# Changes to a minibinder for D,D-heptose 1,7-bisphosphate phosphatase

The target is D,D-heptose 1,7-bisphosphate phosphatase from Clostridiaceae.

Target sequence: MTKRAVFLDRDGTLIVDHGYIHKPSQVELLPGVIEALIKLKTFGFELIIISNQSGIGRGFFTKKEVDHVNQHLYNLLISHKIKLTGIYYCPHHPDDKCTCRKPEPGLLLQALSEHKIDAKKSYFVGDKLTDVQAAIAAGVQPVLLSRDNVSTHTIPIIIVDSLLKFTKVIKQEDF

Starting binder: MSPEEMERFLKREVIELAKIEKKFQEKKKSGKVSKEEAKKITKEIKKLLKAILELVKLSAEYDDR

Predicted structure:
């Protein structure tokens, strides 16, 4: 039985992007995120975070600090009955030329394999073109957050103004 | 132009191309544009989108700042 997922960027998708977030107190959920994640769970999606955390490689903060932020976010979502399937991040400086920093698909490919997820039935939601490129490279359907709503079946990118709007655009699979 | 400004510019261009595609699909449904013309326009827009996404990938490879 093959699973399907909604992969999610963290900053600018789930939480307010304050830049180089490194303390739990900086975690602020975006409007409508809780309602949207509950709906996605109800639709039967696994929920997995994929993020770039170059502040580690740049020396601005530590892996331990990022893990504390992510643990706080995880606990916050649990308090709303939302359990994440996984949290993945790339710690590298852009100069490292790694295979895991978006737009490289490395973390998406790793999560697809580890959780036995069907890429063609899955989505990656993010607010940057690097998220869109990573999704395409991994065979996952890209969803770009913007101020506009543009959704056609002839263009391979779903464009919506919020995660909640995305839940309304996607087809709900039967039971 | 900073890498952040370039990414925002390219994102805006992707969104505008998607809007153009949608307008041509609407014109096809109303009969103002033929099925063949709409298909040709969609193909060209997809080429442009692919090129923009390739620029994003290349820009990320040269982002040393």
């Amino acid at each position: 039985m093959t699973k399907r997922a909604v992969f999610l960027d963290r900053d600018g998708t789930l939480i307010v992007d304050h830049g180089y977030i490194h303390k739990p107190s900086q975690v602020e959920l975006l409007p409508g995120v809780i309602e949207a994640l509950i709906k996605l769970k109800t639709f039967g999606f696994e929920l997995i975070i994929i993020s770039n955390q170059s502040g580690i490689g740049r020396g601005f903060f530590t892996k331990k600090e990022v893990d504390h932020v992510n643990q706080h976010l995880y606990n916050l979502l649990i308090s709303h009955k939302i359990k994440l399937t996984g949290i993945y991040y790339c710690p590298h400086h852009p100069d490292d030329k790694c295979t895991c920093r978006k737009p490289e698909p490395g973390l998406l490919l790793q999560a697809l394999s580890e959780h036995k997820i069907d890429a063609k039935k899955s989505y990656f939601v993010g607010d940057k073109l690097t998220d869109v490129q990573a999704a395409i490279a991994a065979g996952v359907q890209p969803v770009l957050l913007s101020r506009d709503n543009v959704s056609t079946h002839t263009i391979p990118i779903i464009i919506v103004d919020s995660l909640l709007k995305f839940t309304k655009v996607i087809k709900q699979e039967d039971f | 132009m900073s890498p952040e400004e370039m990414e925002r510019f390219l994102k805006r261009e992707v969104i505008e191309l998607a809007k153009i595609e949608k307008k041509f699909q609407e014109k096809k449904k109303s009969g103002k544009v033929s099925k063949e013309e709409a298909k040709k326009i969609t193909k060209e827009i997809k080429k442009l989108l692919k090129a923009i996404l390739e620029l994003v990938k290349l820009s990320a490879e040269y982002d040393d700042r």

All structures and effects described here are computed, not measured, and real binding may differ.

## Lys19→Gly

Lys19, in the binder's first helix, forms a salt bridge with target Asp148 and rests against Val150. Under Lys19→Gly, predicted binding is worse than for the starting design. Glycine only grazes Val150 and has no charge to offer Asp148. That loss, perhaps with glycine's tendency to loosen a helix, probably explains the result.

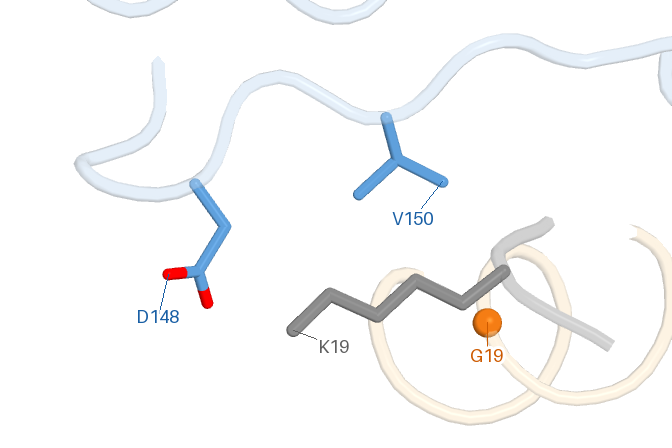
Lys19→Gly beside target Asp148 and Val150, with the old side chain gray, the new one orange and target residues blue. Dashes in these pictures mark polar contacts in a single prediction; the discussion ignores those that don't recur across predictions.

## Asp64→Met

Asp64, in the binder's C-terminal tail, has no lasting hold on the target. Assuming the binder acquires Asp64→Met, the complex is expected to be about as stable as before. Methionine finds no regular partner either, so the side chain seems to matter little here. Asp64 stays.

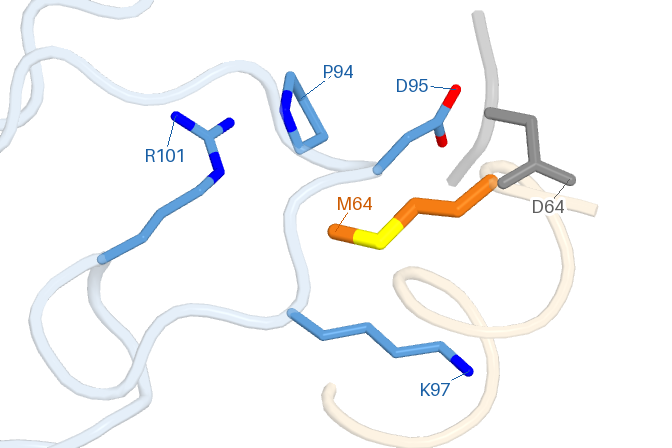
Asp64→Met near target Pro94, Asp95, Lys97 and Arg101.

## Glu61→Gln

Glu61, late in the binder's second helix, hydrogen-bonds through its backbone to target Lys97. Were the binder to take on Glu61→Gln, predicted binding would be essentially unchanged. Glutamine merely brushes Lys97, which suggests that both the bond and the negative charge are dispensable. The change is not kept.

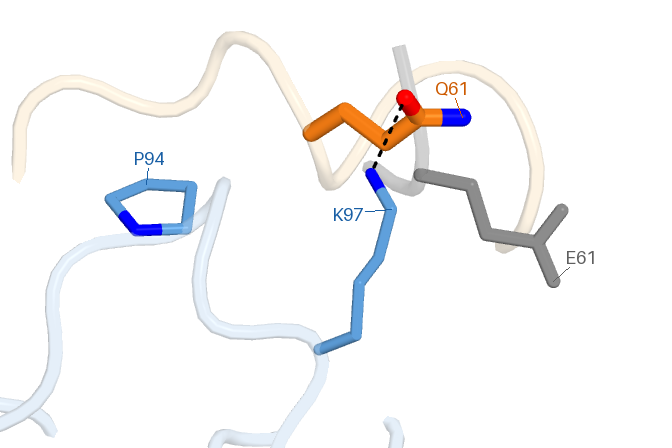
Glu61→Gln near target Pro94 and Lys97, with the old binder superposed on the new pose.

## Ile15→Tyr

Ile15, in the binder's first helix, nestles against target Ser146, Asp148 and Ile159. Under Ile15→Tyr, modelled binding is worse. Tyrosine lies against target Val150 instead, the binder shifts, and its Lys11 loses touch with target Leu144 and Ser146. The ring is probably too large for the space isoleucine fills.

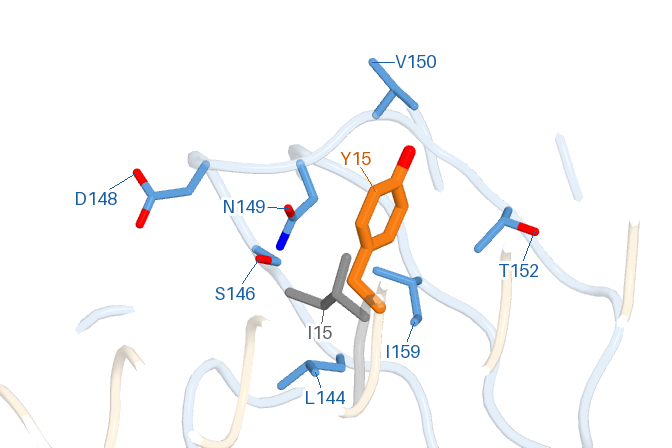
Ile15→Tyr among target residues including Ser146, Asp148, Val150 and Ile159.

## Leu53→Ser

Leu53, in the binder's second helix, leans on target Val132. Assuming the binder acquires Leu53→Ser, the complex is predicted to be less stable. Serine hydrogen-bonds to target Gln133 but gives up Val132. The polar contact apparently cannot repay the loss of hydrophobic cover, and the starting design remains the best design so far.

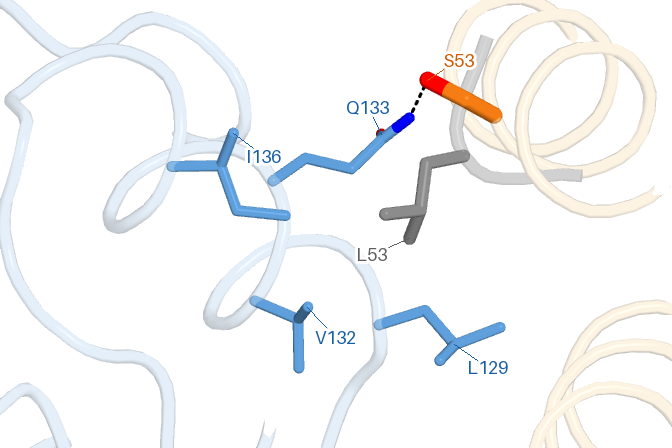
Leu53→Ser facing target Leu129, Val132, Gln133 and Ile136.

## Glu21→Phe

Glu21, in the binder's first helix, hydrogen-bonds to Thr154 and touches Ile155 in a target loop. Were the binder to take on Glu21→Phe, the predicted result would be a loss of binding. The ring lies along target Thr154, Ile155 and Pro156 but cannot replace the hydrogen bond. This loop seems to prefer a polar partner to extra nonpolar surface.

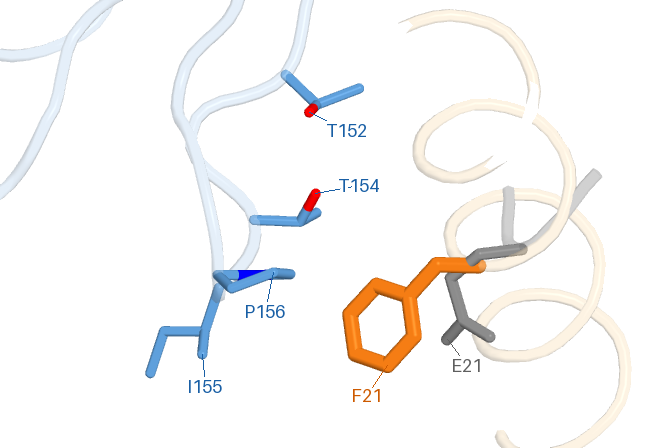
Glu21→Phe beside target Thr152, Thr154, Ile155 and Pro156.

## Leu10→Val

Leu10, in the binder's first helix, only skims target Leu129. Under Leu10→Val, binding is expected to be worse. Valine actually makes firmer contact with Leu129, but the binder moves, and its Lys19 no longer rests against target Asp148 and Val150. The shorter, β-branched side chain may alter how the helix sits, though the local contacts do not explain the loss.

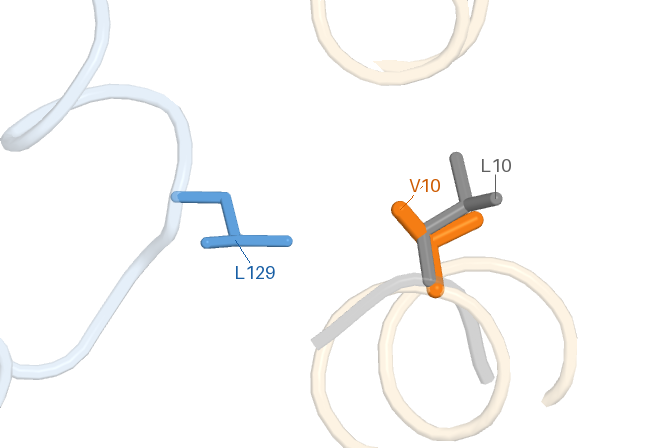
Leu10→Val next to target Leu129.

## Val14→Leu

Val14, a turn further along the binder's helix, also meets target Leu129. Assuming the binder acquires Val14→Leu, the modelled complex is about as stable as before. Leucine keeps Leu129 and reaches target Ile157, while binder Lys22 parts from target Val150 and Thr152. Gains and losses may cancel, and the starting design is still the best design so far.

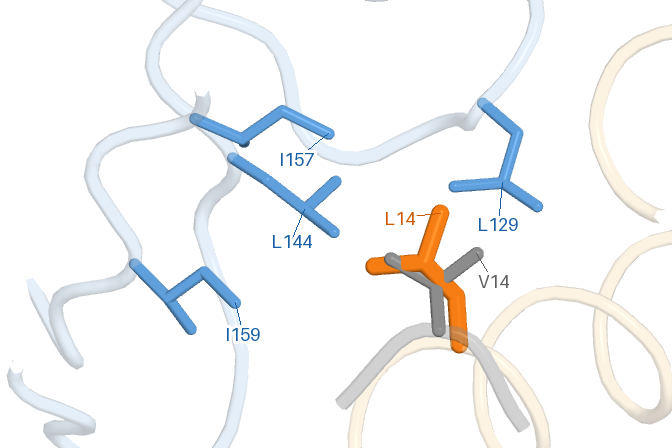
Val14→Leu facing target Leu129, Leu144, Ile157 and Ile159.

## Glu21→Asp/Glu61→Lys

Binder Glu21 engages target Thr154 and Ile155, while Glu61 has its backbone bond to target Lys97. Were the binder to take on Glu21→Asp/Glu61→Lys, the result would be an improvement in predicted binding. This mutant becomes the best design so far.

Asp21 hydrogen-bonds to target Thr152 as well as Thr154 and stays against Ile155. Lys61 just grazes target Pro94, and the backbone of binder Asp63 gains a bond to target Arg58. A shorter carboxylate may fit the threonine loop more snugly, but the changes come together, so neither can be given the credit.

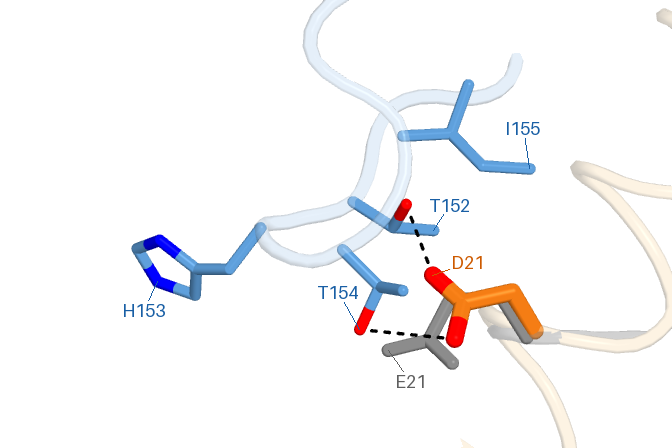
Glu21→Asp beside target Thr152, His153, Thr154 and Ile155.

## Glu7→Asp

Glu7, early in the binder's first helix, lies against target Lys128 and hydrogen-bonds to the backbone of Leu129. Under Glu7→Asp, predicted binding is better, and the change joins Asp21 and Lys61 in the best design so far.

Aspartate keeps the same local contacts. Further along, binder Asp21 trades its bond to target Thr152 for bonds to the backbone of His153 and Thr154, and binder Gln25 settles against His153. The shorter side chain may seat the whole helix a little differently, to the benefit of that distant loop contact.

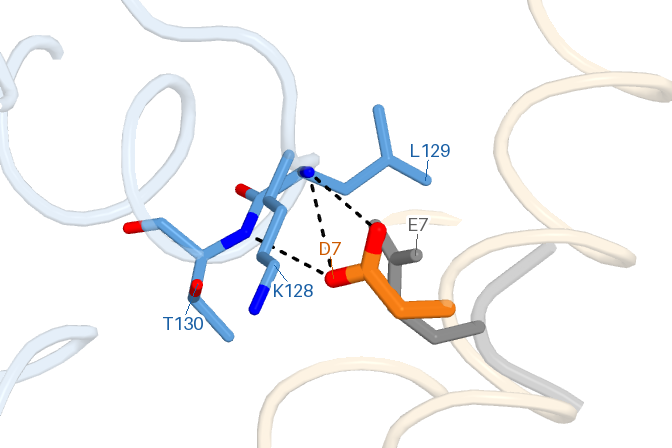
Glu7→Asp beside target Lys128, Leu129 and Thr130.

## Gln25→Ala

Gln25, in the binder's first helix, touches target His153 and hydrogen-bonds to Thr154. Assuming the binder acquires Gln25→Ala, the complex is expected to be about as stable as before. Alanine still meets His153, as binder Asp21 now does too. The lost bond seems expendable, perhaps because Asp21 already holds this loop. Gln25 stays.

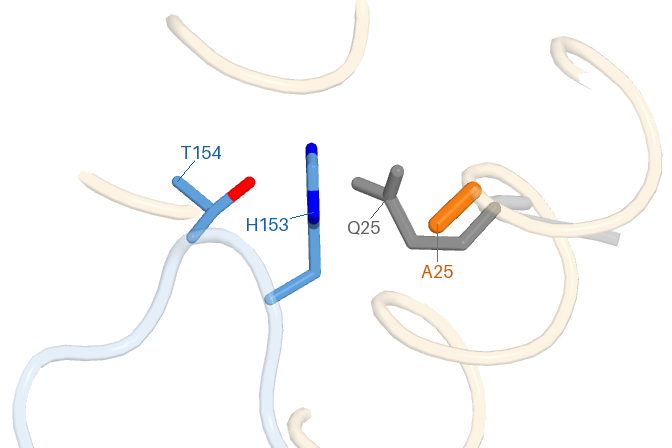
Gln25→Ala next to target His153 and Thr154.

## Lys11→Trp

Lys11 reaches from the binder's first helix past target Leu129, Leu144 and Ser146 to hydrogen-bond with the backbone of Asp127 and Leu145. Were the binder to take on Lys11→Trp, the predicted result would be a large loss of binding. Tryptophan keeps the Asp127 bond and still meets Leu144 and Ser146, but loses Leu145 and Leu129. The site probably needs a slender chain whose amino group can serve several carbonyls at once, which a rigid indole cannot do.

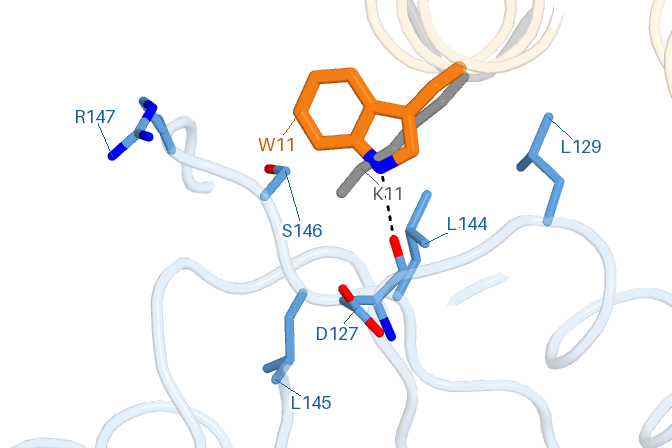
Lys11→Trp among target residues including Asp127, Leu129, Leu144, Leu145 and Ser146.

## Val14→Tyr/Ile45→Trp

Binder Val14 sits against target Leu129, and Ile45, in the second helix, against target Thr154 and Ile155. Under Val14→Tyr/Ile45→Trp, modelled binding is far worse. Tyrosine touches Leu129 and Ile157, as leucine did, while tryptophan keeps only a glancing contact with Thr154. Binder Leu17 and Ala18 lose target Ile155 and Val150, respectively, and Asp21 loses its bond to the Thr154 backbone. The added bulk may push the loop away, though either ring or both could be responsible.

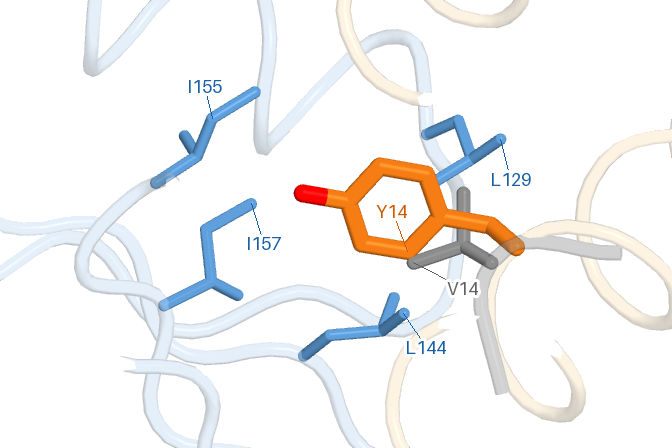
Val14→Tyr facing target Leu129, Leu144, Ile155 and Ile157.

## Ile15→Val/Glu54→Lys

Binder Ile15 contacts target Ser146, Asp148 and Ile159, whereas Glu54, in the second helix, has no regular partner on the target. Assuming the binder acquires Ile15→Val/Glu54→Lys, the predicted stability of the complex is about the same. Valine keeps Asp148 and Ile159 but loses Ser146, and Lys54 stays unengaged. A compact branched residue seems adequate at position 15, unless the two changes offset each other. Neither is kept.

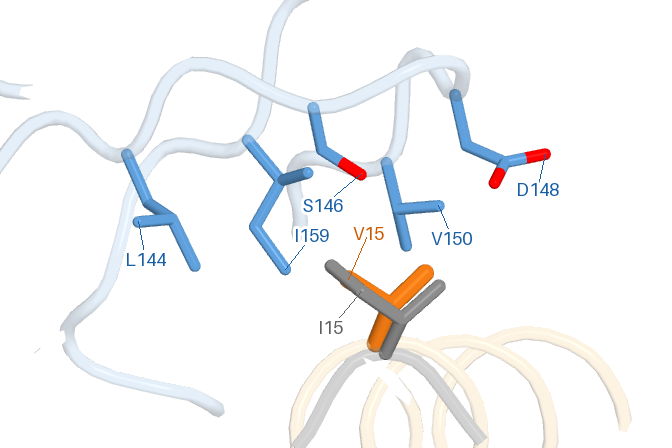
Ile15→Val among target Leu144, Ser146, Asp148, Val150 and Ile159.

## Leu53→Met

In the best design so far, binder Leu53 only brushes target Val132, Gln133 and Ile136. Were the binder to take on Leu53→Met, the expected result would be an improvement in binding, so Met53 is carried forward. Methionine makes firm contact with Val132 and Gln133. Its longer, flexible chain probably closes a gap to this target helix, which fits the earlier loss with the much shorter serine.

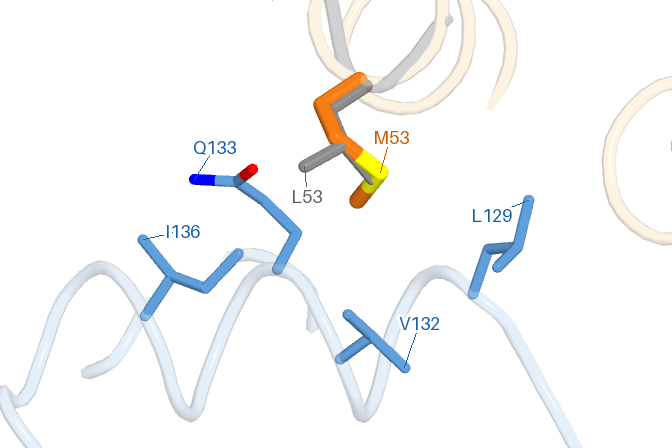
Leu53→Met facing target Leu129, Val132, Gln133 and Ile136.

## Arg65→Gln

In the best design so far, the binder's C-terminal Arg65 forms salt bridges with target Asp9, Asp17 and Asp127 and hydrogen-bonds to Asp11 and Ser54, despite the like charge of target Lys128 nearby. Under Arg65→Gln, predicted binding is worse. Glutamine finds no lasting contact, and other links go too: binder Asp7 and Asp63 with target Lys128, and binder Asp64 with target Tyr20. A positive charge in this acidic cluster probably anchors the tail, so Arg65 stays.

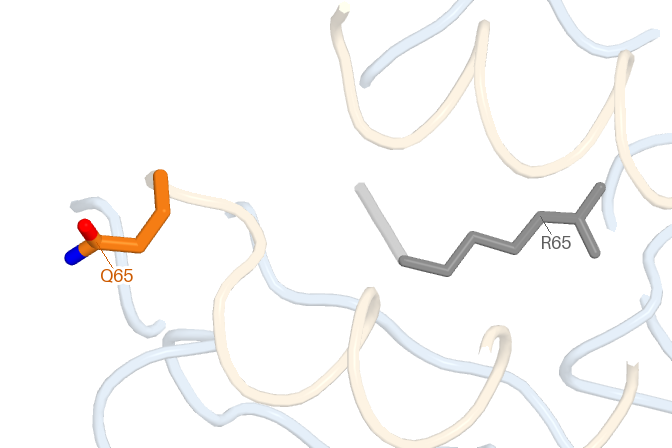
Arg65→Gln, with the old binder superposed on the new pose and no target residue near enough to draw.

## Ala18→Arg

Ala18, in the binder's first helix, lies against target Val150. Assuming the binder acquires Ala18→Arg, the complex is predicted to be far less stable. Arginine hydrogen-bonds to the backbone of target Val150 and Ile157 and touches Thr152, Ile155 and Ile159. However, binder Lys11 loses its bond to target Leu145, and both Lys11 and Ile15 lose target Ser146. The long, charged side chain probably wedges into a tight, largely nonpolar space and disturbs more valuable contacts than it creates.

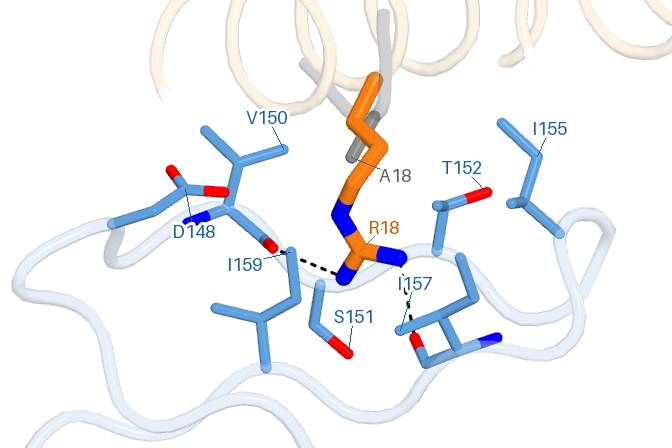
Ala18→Arg among target residues including Val150, Thr152, Ile155, Ile157 and Ile159.

## The final design

The best design overall carries Glu7→Asp/Glu21→Asp/Leu53→Met/Glu61→Lys. It is predicted to bind far better than the starting design, and its interface is modelled with confidence.

Final binder: MSPEEMDRFLKREVIELAKIDKKFQEKKKSGKVSKEEAKKITKEIKKLLKAIMELVKLSAKYDDR

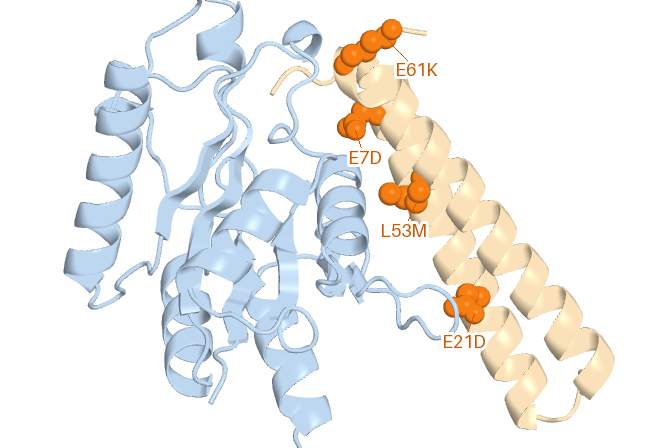
The final complex, with the target pale blue, the binder pale orange and side chains that differ from the start as orange spheres.

## What this target wants from a binder

Along the binder's first helix, the predictions favor Lys11 reaching the backbone of target Asp127 and Leu145, a compact branched residue at 15 against target Ile159, and a small Ala18 against target Val150. They also favor complementary charges, with Asp7 by target Lys128 and Lys19 by target Asp148. At 21 they favor a hydrogen-bond acceptor for the target loop around Thr154, with aspartate succeeding in the company of Lys61.

In the second helix, they favor a long, flexible hydrophobic residue at 53 against target Val132 and Gln133, and at the C-terminus an arginine among target Asp9, Asp17 and Asp127. Binder positions 25, 54, 61 and 64 appear more forgiving, and 14 accepts valine or leucine.

The predictions disfavor aromatic rings at binder positions 11, 15 and 21, or at 14 and 45 together, as well as arginine at 18. They also disfavor shortening Leu10 to valine, stripping the charge from 19 or 65, and placing a small polar residue at 53. Extra contacts from a larger side chain are not expected to help if they displace those already holding the interface.